A binder for this site on CyaY, the iron-sulfur cluster assembly protein of Thioalkalivibrio sulfidiphilus, has to cover a stretch of β-strands and their adjoining loops, where nonpolar side chains lie beside charges and exposed backbone. The chemical problem is to bury the greasy parts without leaving the polar ones short of partners.

The target sequence is: MADISFSLHAEQTLESLLERMSEFDALADLDMDIIDGVLTLEFDDGGKLILNRQEAASQIWLASPEGPAHFGYDADRDAWLNDRTGESLTDTLNRVLSAGCGETIRL

The starting design, a 63-residue helical minibinder, is: SLSKEEKEELIEMIEDEFWYIPTMFKFSGAKTLSDYLKNKINKKYFLAAIRRIISRLKKLKNS

The two are predicted to dock like this:
Amino acid sequence: MADISFSLHAEQTLESLLERMSEFDALADLDMDIIDGVLTLEFDDGGKLILNRQEAASQIWLASPEGPAHFGYDADRDAWLNDRTGESLTDTLNRVLSAGCGETIRL
Amino acid sequence: SLSKEEKEELIEMIEDEFWYIPTMFKFSGAKTLSDYLKNKINKKYFLAAIRRIISRLKKLKNS
Repeated sequence: MADISFSLHAEQTLESLLERMSEFDALADLDMDIIDGVLTLEFDDGGKLILNRQEAASQIWLASPEGPAHFGYDADRDAWLNDRTGESLTDTLNRVLSAGCGETIRL
Repeated sequence: SLSKEEKEELIEMIEDEFWYIPTMFKFSGAKTLSDYLKNKINKKYFLAAIRRIISRLKKLKNS
């Protein structure tokens, strides 16, 4: 059951991530936005970072230069966690963004 | 040749790698999916996705 709690929480997560990403000078000139609920960022080399809600799975899905990843929310850790590796969404994004812009990004 | 189970796994691998394409095609304003893929898809990252699928399929067939 996808519920309003997941949908709102995921939307707030994506909006928060975009706001935090926008505060870094290294990312400020990149093409990034939320369009129709989908967070998109394009790196200078043409790589993309795309986050969207997957309502049926109650997950946030990432497409990035590293490949696909699926994140479920863990209330005890207050974190979105990769369903295969247990890595947090934030740690994944820090790695992907740092690699994509050539500077350390810590959201 | 691929078994039924292997074909089903391949479809899931393709969906896993490319779930975003219908949405990004819509945002792009391209008139056809073919035009979108030719003009907007970065070849390096598209091929990387294909290589990941092939690697996963080889592991599936060898297990």

All structures and binding outcomes here come from a model, and none is measured. Each candidate is built on, and compared with, the best design so far, called the working design. Edits always refer to the binder.

The first candidate combines Trp19Phe in helix 1 with Asn42Thr in helix 3. Trp19 lies against target Ile50, Asn52, Trp61, Leu62 and Ala63, while Asn42 touches target Gly46 and hydrogen-bonds to the backbone of target Asp45. The pair is predicted to improve binding and is kept. Phe19 retains only target Trp61, Leu62 and Ala63, and Thr42 has no lasting partner. The binder also shifts, so that its Tyr20 leaves target Ile50, meets Gly67 and Pro68, and hydrogen-bonds to the Ser64 backbone. This reseating may be the benefit, though neither edit can claim it alone.

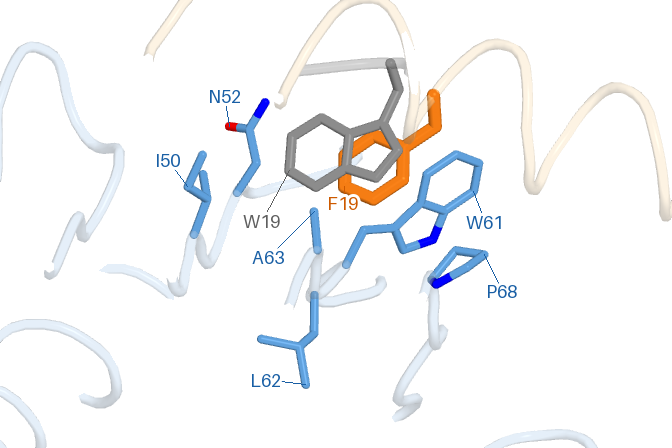
Trp19Phe, with the old side chain gray, the new one orange, and target residues including Ile50, Trp61 and Ala63 blue. Only one of the repeated predictions is pictured each time, with dashes for its possible hydrogen bonds; only those that persist from model to model count as bonds in the text.

Arg52Thr replaces a helix 3 arginine that only grazes target Glu66, Gly67 and Pro68. The candidate ranks far worse and is dropped. The model can no longer place the binder reliably, which such faint contacts do not explain.

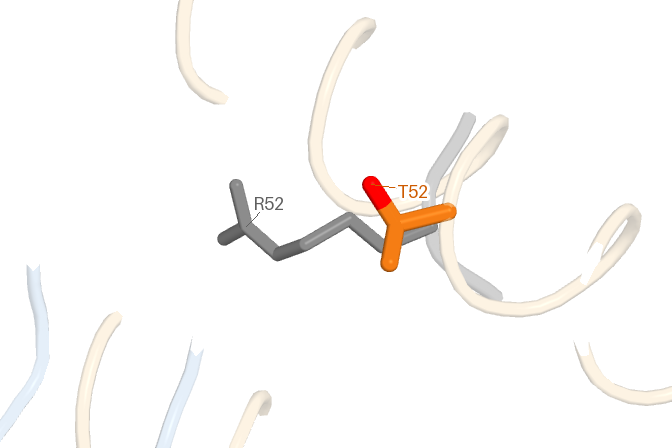
Arg52Thr, with the previous binder superimposed on the new pose.

Phe19Trp and Tyr20Phe alter neighboring aromatics. Phe19 rests on target Trp61, Leu62 and Ala63, and Tyr20 on target Ala63, Gly67 and Pro68, with its hydrogen bond to Ser64. Together they are predicted to be severely damaging, and are discarded. No dependable pose emerges. Phenylalanine lacks tyrosine's hydroxyl, so loss of that bond is a suspect, but the edits are confounded.

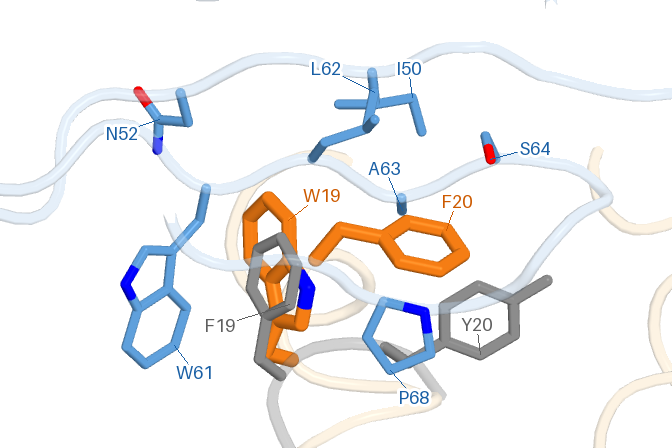
Phe19Trp and Tyr20Phe beside target Trp61, Ala63, Ser64 and Pro68.

Tyr20Phe next comes with Ser63Asn, pairing removal of the hydroxyl near target Ser64 with a change at the binder's C-terminus, which has no regular target contact. This candidate also underperforms badly in silico and is set aside. Its placement is again uncertain, and the shared edit points toward the hydroxyl as the likely cause.

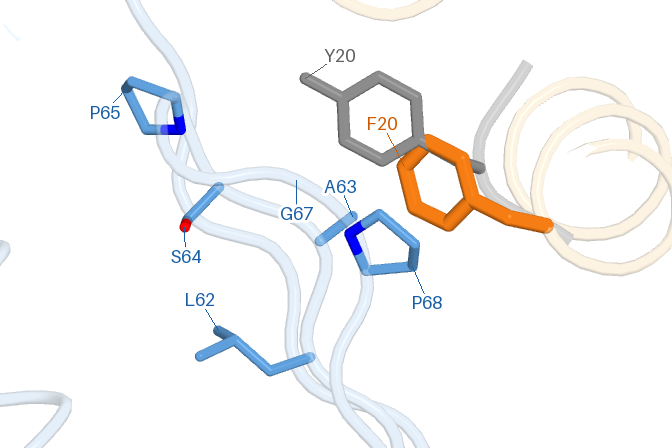
Tyr20Phe near target Ala63, Ser64, Gly67 and Pro68.

Met13Glu changes a helix 1 residue with no consistent partner, and Ile41Thr a helix 3 residue that brushes target Asp45, Gly46 and Gly47. The modelled interface improves, and both join the working design. Glu13 now lies against target Arg84, Thr41 hydrogen-bonds to the backbone of target Asp45, and binder Arg56 no longer sits close to the like charge of Arg84. Better charge matching, the new bond, or both could be responsible.

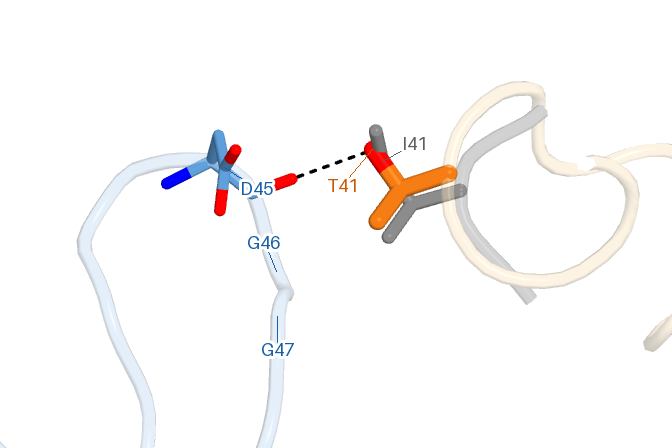
Ile41Thr beside target Asp45, Gly46 and Gly47.

Asp16Ser is tried with Arg52Phe. Asp16, in helix 1, touches target Pro68, hydrogen-bonds to His70 and forms a salt bridge with Arg84, while binder Arg52 still skims the target loop around Gly67. The combination is predicted to impair binding severely and is not retained. The binder has no well-defined position. Serine cannot replace the carboxylate's charge, but replacing Arg52 was already costly alone, so the blame cannot be apportioned.

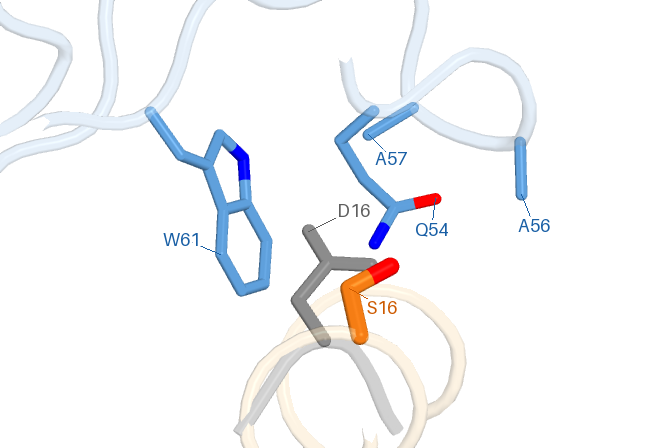
Asp16Ser, with the previous binder superimposed on the new pose and target Gln54, Ala56, Ala57 and Trp61 drawn.

Phe19Trp is now made alone, at a point where Phe19 contacts target Trp61, Leu62, Ala63 and Pro68. It outperforms the working design in silico and is adopted. Tryptophan touches the same residues, and its broader ring probably covers them more fully. In hindsight, the first candidate's gain probably did not reflect a preference for a smaller ring.

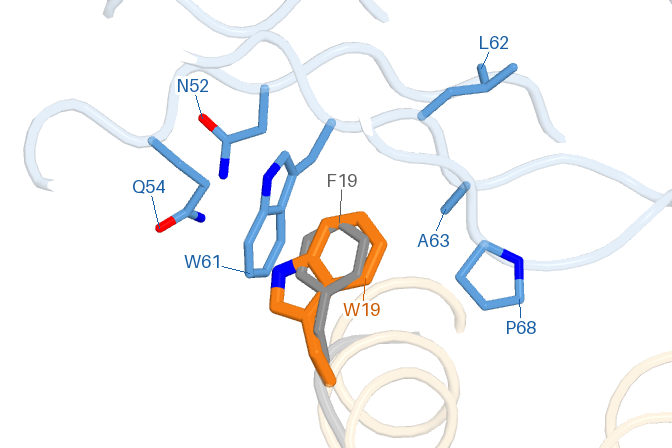
Phe19Trp against target Trp61, Leu62, Ala63 and Pro68.

Glu13Leu and Tyr20Thr replace the acid beside target Arg84 and the ring that spans target Ala63, Gly67 and Pro68 while bonding to Ser64. The modelled interface deteriorates sharply, so neither is kept. Leu13 finds no stable contact, Thr20 scarcely reaches target Ala63 and Pro68, and binder Trp19 loses Pro68. New contacts from binder Glu15 and Met24 evidently do not compensate. Threonine has a hydroxyl, but is presumably too short to deliver it where tyrosine does.

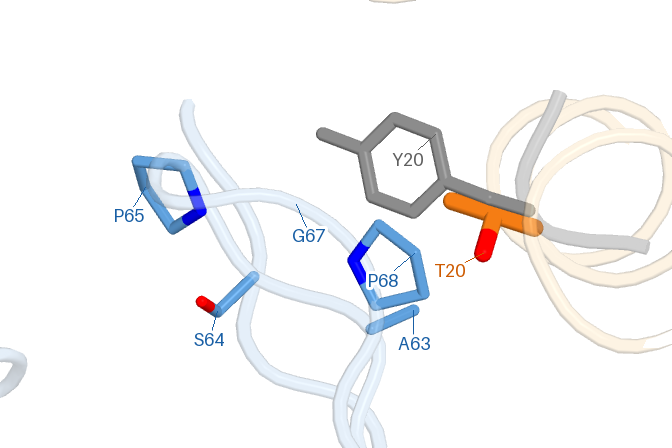
Tyr20Thr near target Ala63, Ser64, Gly67 and Pro68.

Glu17Asn alters a helix 1 residue resting on target Pro68, and Ile54Glu a helix 3 residue without sustained target contact. The result ranks far worse and is abandoned. There is no trustworthy pose to interpret. Shortening residue 17 might uncover the proline, or a charge at 54 might disturb the binder's own fold.

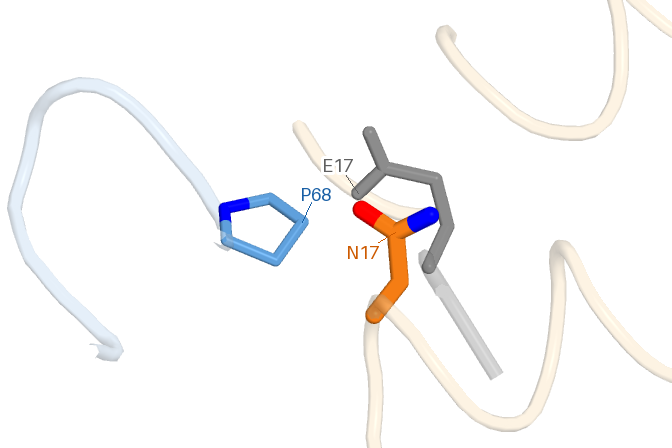
Glu17Asn beside target Pro68.

Glu13Trp and Tyr20Gln revisit the positions facing target Arg84 and the target's Ala63 to Pro68 segment. They are predicted to be highly damaging, leaving the working design unchanged. The model cannot settle on a binding mode. Every candidate lacking Tyr20 has fared poorly, suggesting that both ring and hydroxyl matter, although each carries a second edit.

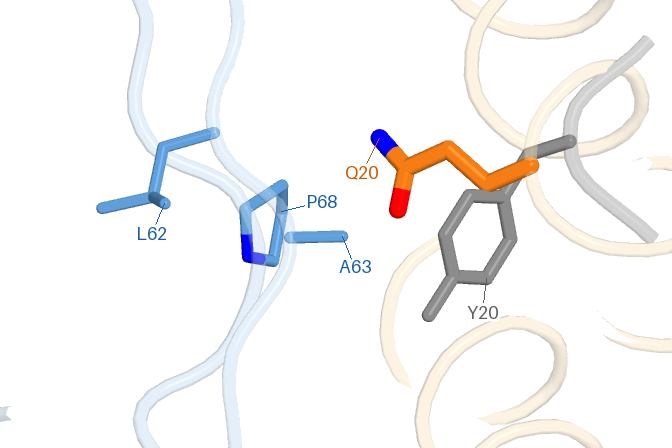
Tyr20Gln, with the previous binder superimposed on the new pose and target Leu62, Ala63 and Pro68 drawn.

Thr23Tyr enlarges a small helix 1 residue that sits on target Ile50. It underperforms by a wide margin in silico and is rejected. Tyr23 keeps Ile50 and adds a hydrogen bond to target Asn52, and binder Glu9 gains a salt bridge to target Arg84. However, binder Glu13, Trp19 and Tyr45 lose target Arg84, Leu62 and Gly47, respectively. The bulky ring seems to win local contacts by unsettling the wider fit.

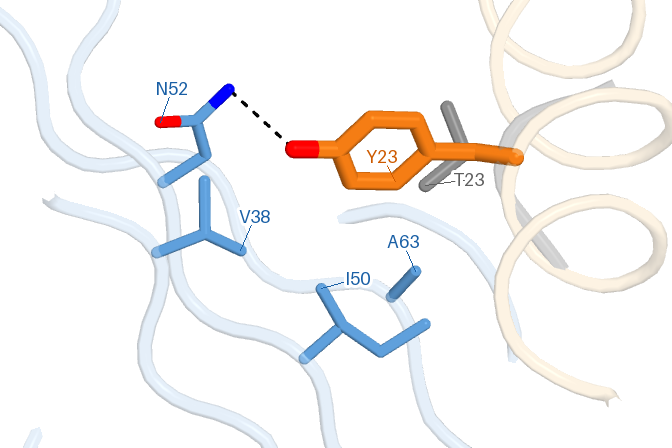
Thr23Tyr among target Val38, Ile50, Asn52 and Ala63.

Thr41Ile removes the hydroxyl bonded to the backbone of target Asp45, while Arg51Lys changes a helix 3 residue with no persistent target partner. The pair is predicted to be tolerated, ranking about level, and the working design stands. Ile41 only brushes target Asp45 to Gly47, and binder Asp16 gains packing against target His70. The Thr41 bond thus looks dispensable, hinting that Glu13 mattered more in their joint gain.

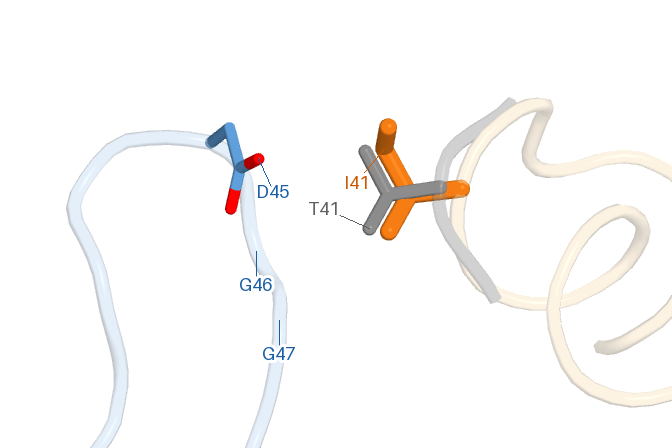
Thr41Ile beside target Asp45, Gly46 and Gly47.

Thr42Tyr and Ser55Asp both fall in helix 3, where Thr42 just reaches target Gly46 and Ser55 makes no regular contact. The edits are predicted to be advantageous and are carried forward. Tyr42 lies along target Gly46, Gly47 and Lys48 and hydrogen-bonds to the Gly46 backbone, while binder Met24 picks up target Ser64. Glycines leave backbone accessible to a flat ring, making Tyr42 the likelier contributor, though Asp55 could help without touching the target.

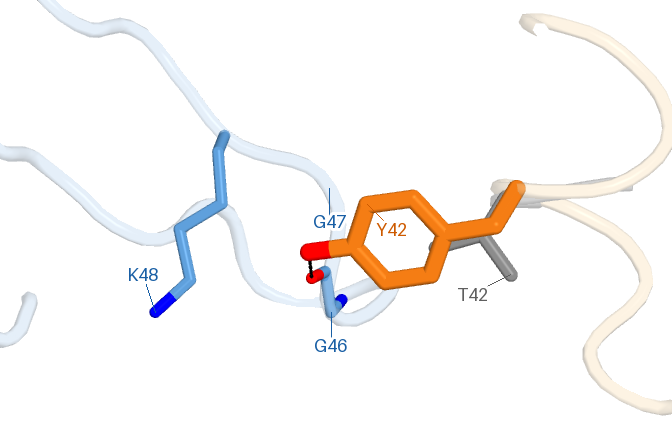
Thr42Tyr alongside target Gly46, Gly47 and Lys48.

Phe27Tyr adds a hydroxyl to a helix 1 residue that covers target Val38, Thr40 and Ile50 and makes a backbone hydrogen bond with target Lys48. The candidate ranks slightly worse and is not taken up. The ring keeps its neighbors, but the Lys48 bond disappears, as does the bond from binder Asp16 to target His70. Accommodating the hydroxyl on this largely nonpolar patch may nudge the helix.

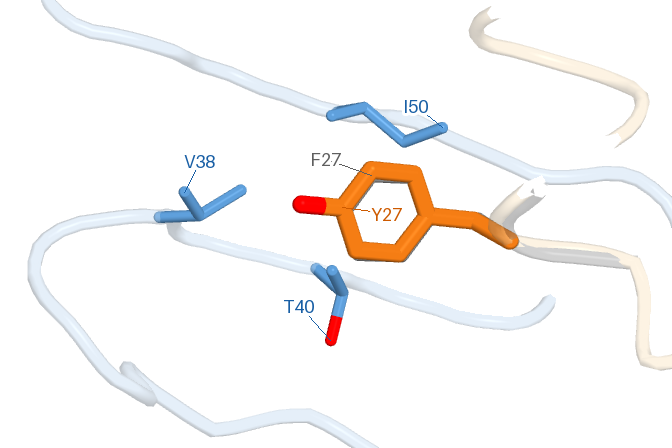
Phe27Tyr against target Val38, Thr40 and Ile50.

The best design overall carries Met13Glu, Ile41Thr, Asn42Tyr and Ser55Asp relative to the start, with Trp19 restored. It ranks far better than the starting design, and its interface is modelled with confidence.

Its sequence is: SLSKEEKEELIEEIEDEFWYIPTMFKFSGAKTLSDYLKNKTYKKYFLAAIRRIIDRLKKLKNS

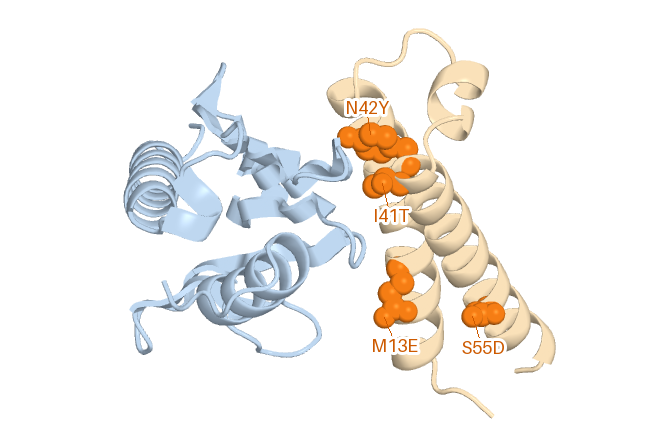
The final complex, with the target pale blue, the binder pale orange, and side chains that differ from the start as orange spheres.

The predictions favor a binder whose helix 1 presents aromatics to the target: tryptophan at 19 over target Trp61 to Ala63, tyrosine at 20 to cover target Pro68 and bond to the Ser64 backbone, and, by a small margin, phenylalanine at 27. They also favor acids at binder positions 12, 13 and 16 around target Arg84, and a helix 3 tyrosine at 42 along the target's glycines, although none of these is tested alone. Binder position 41 appears to accept threonine or isoleucine. The changes to avoid are a bulky ring at 23 and replacement of Tyr20 or Arg52, however peripheral that arginine looks, and paired edits urge similar caution at Asp16, Glu17 and Ile54.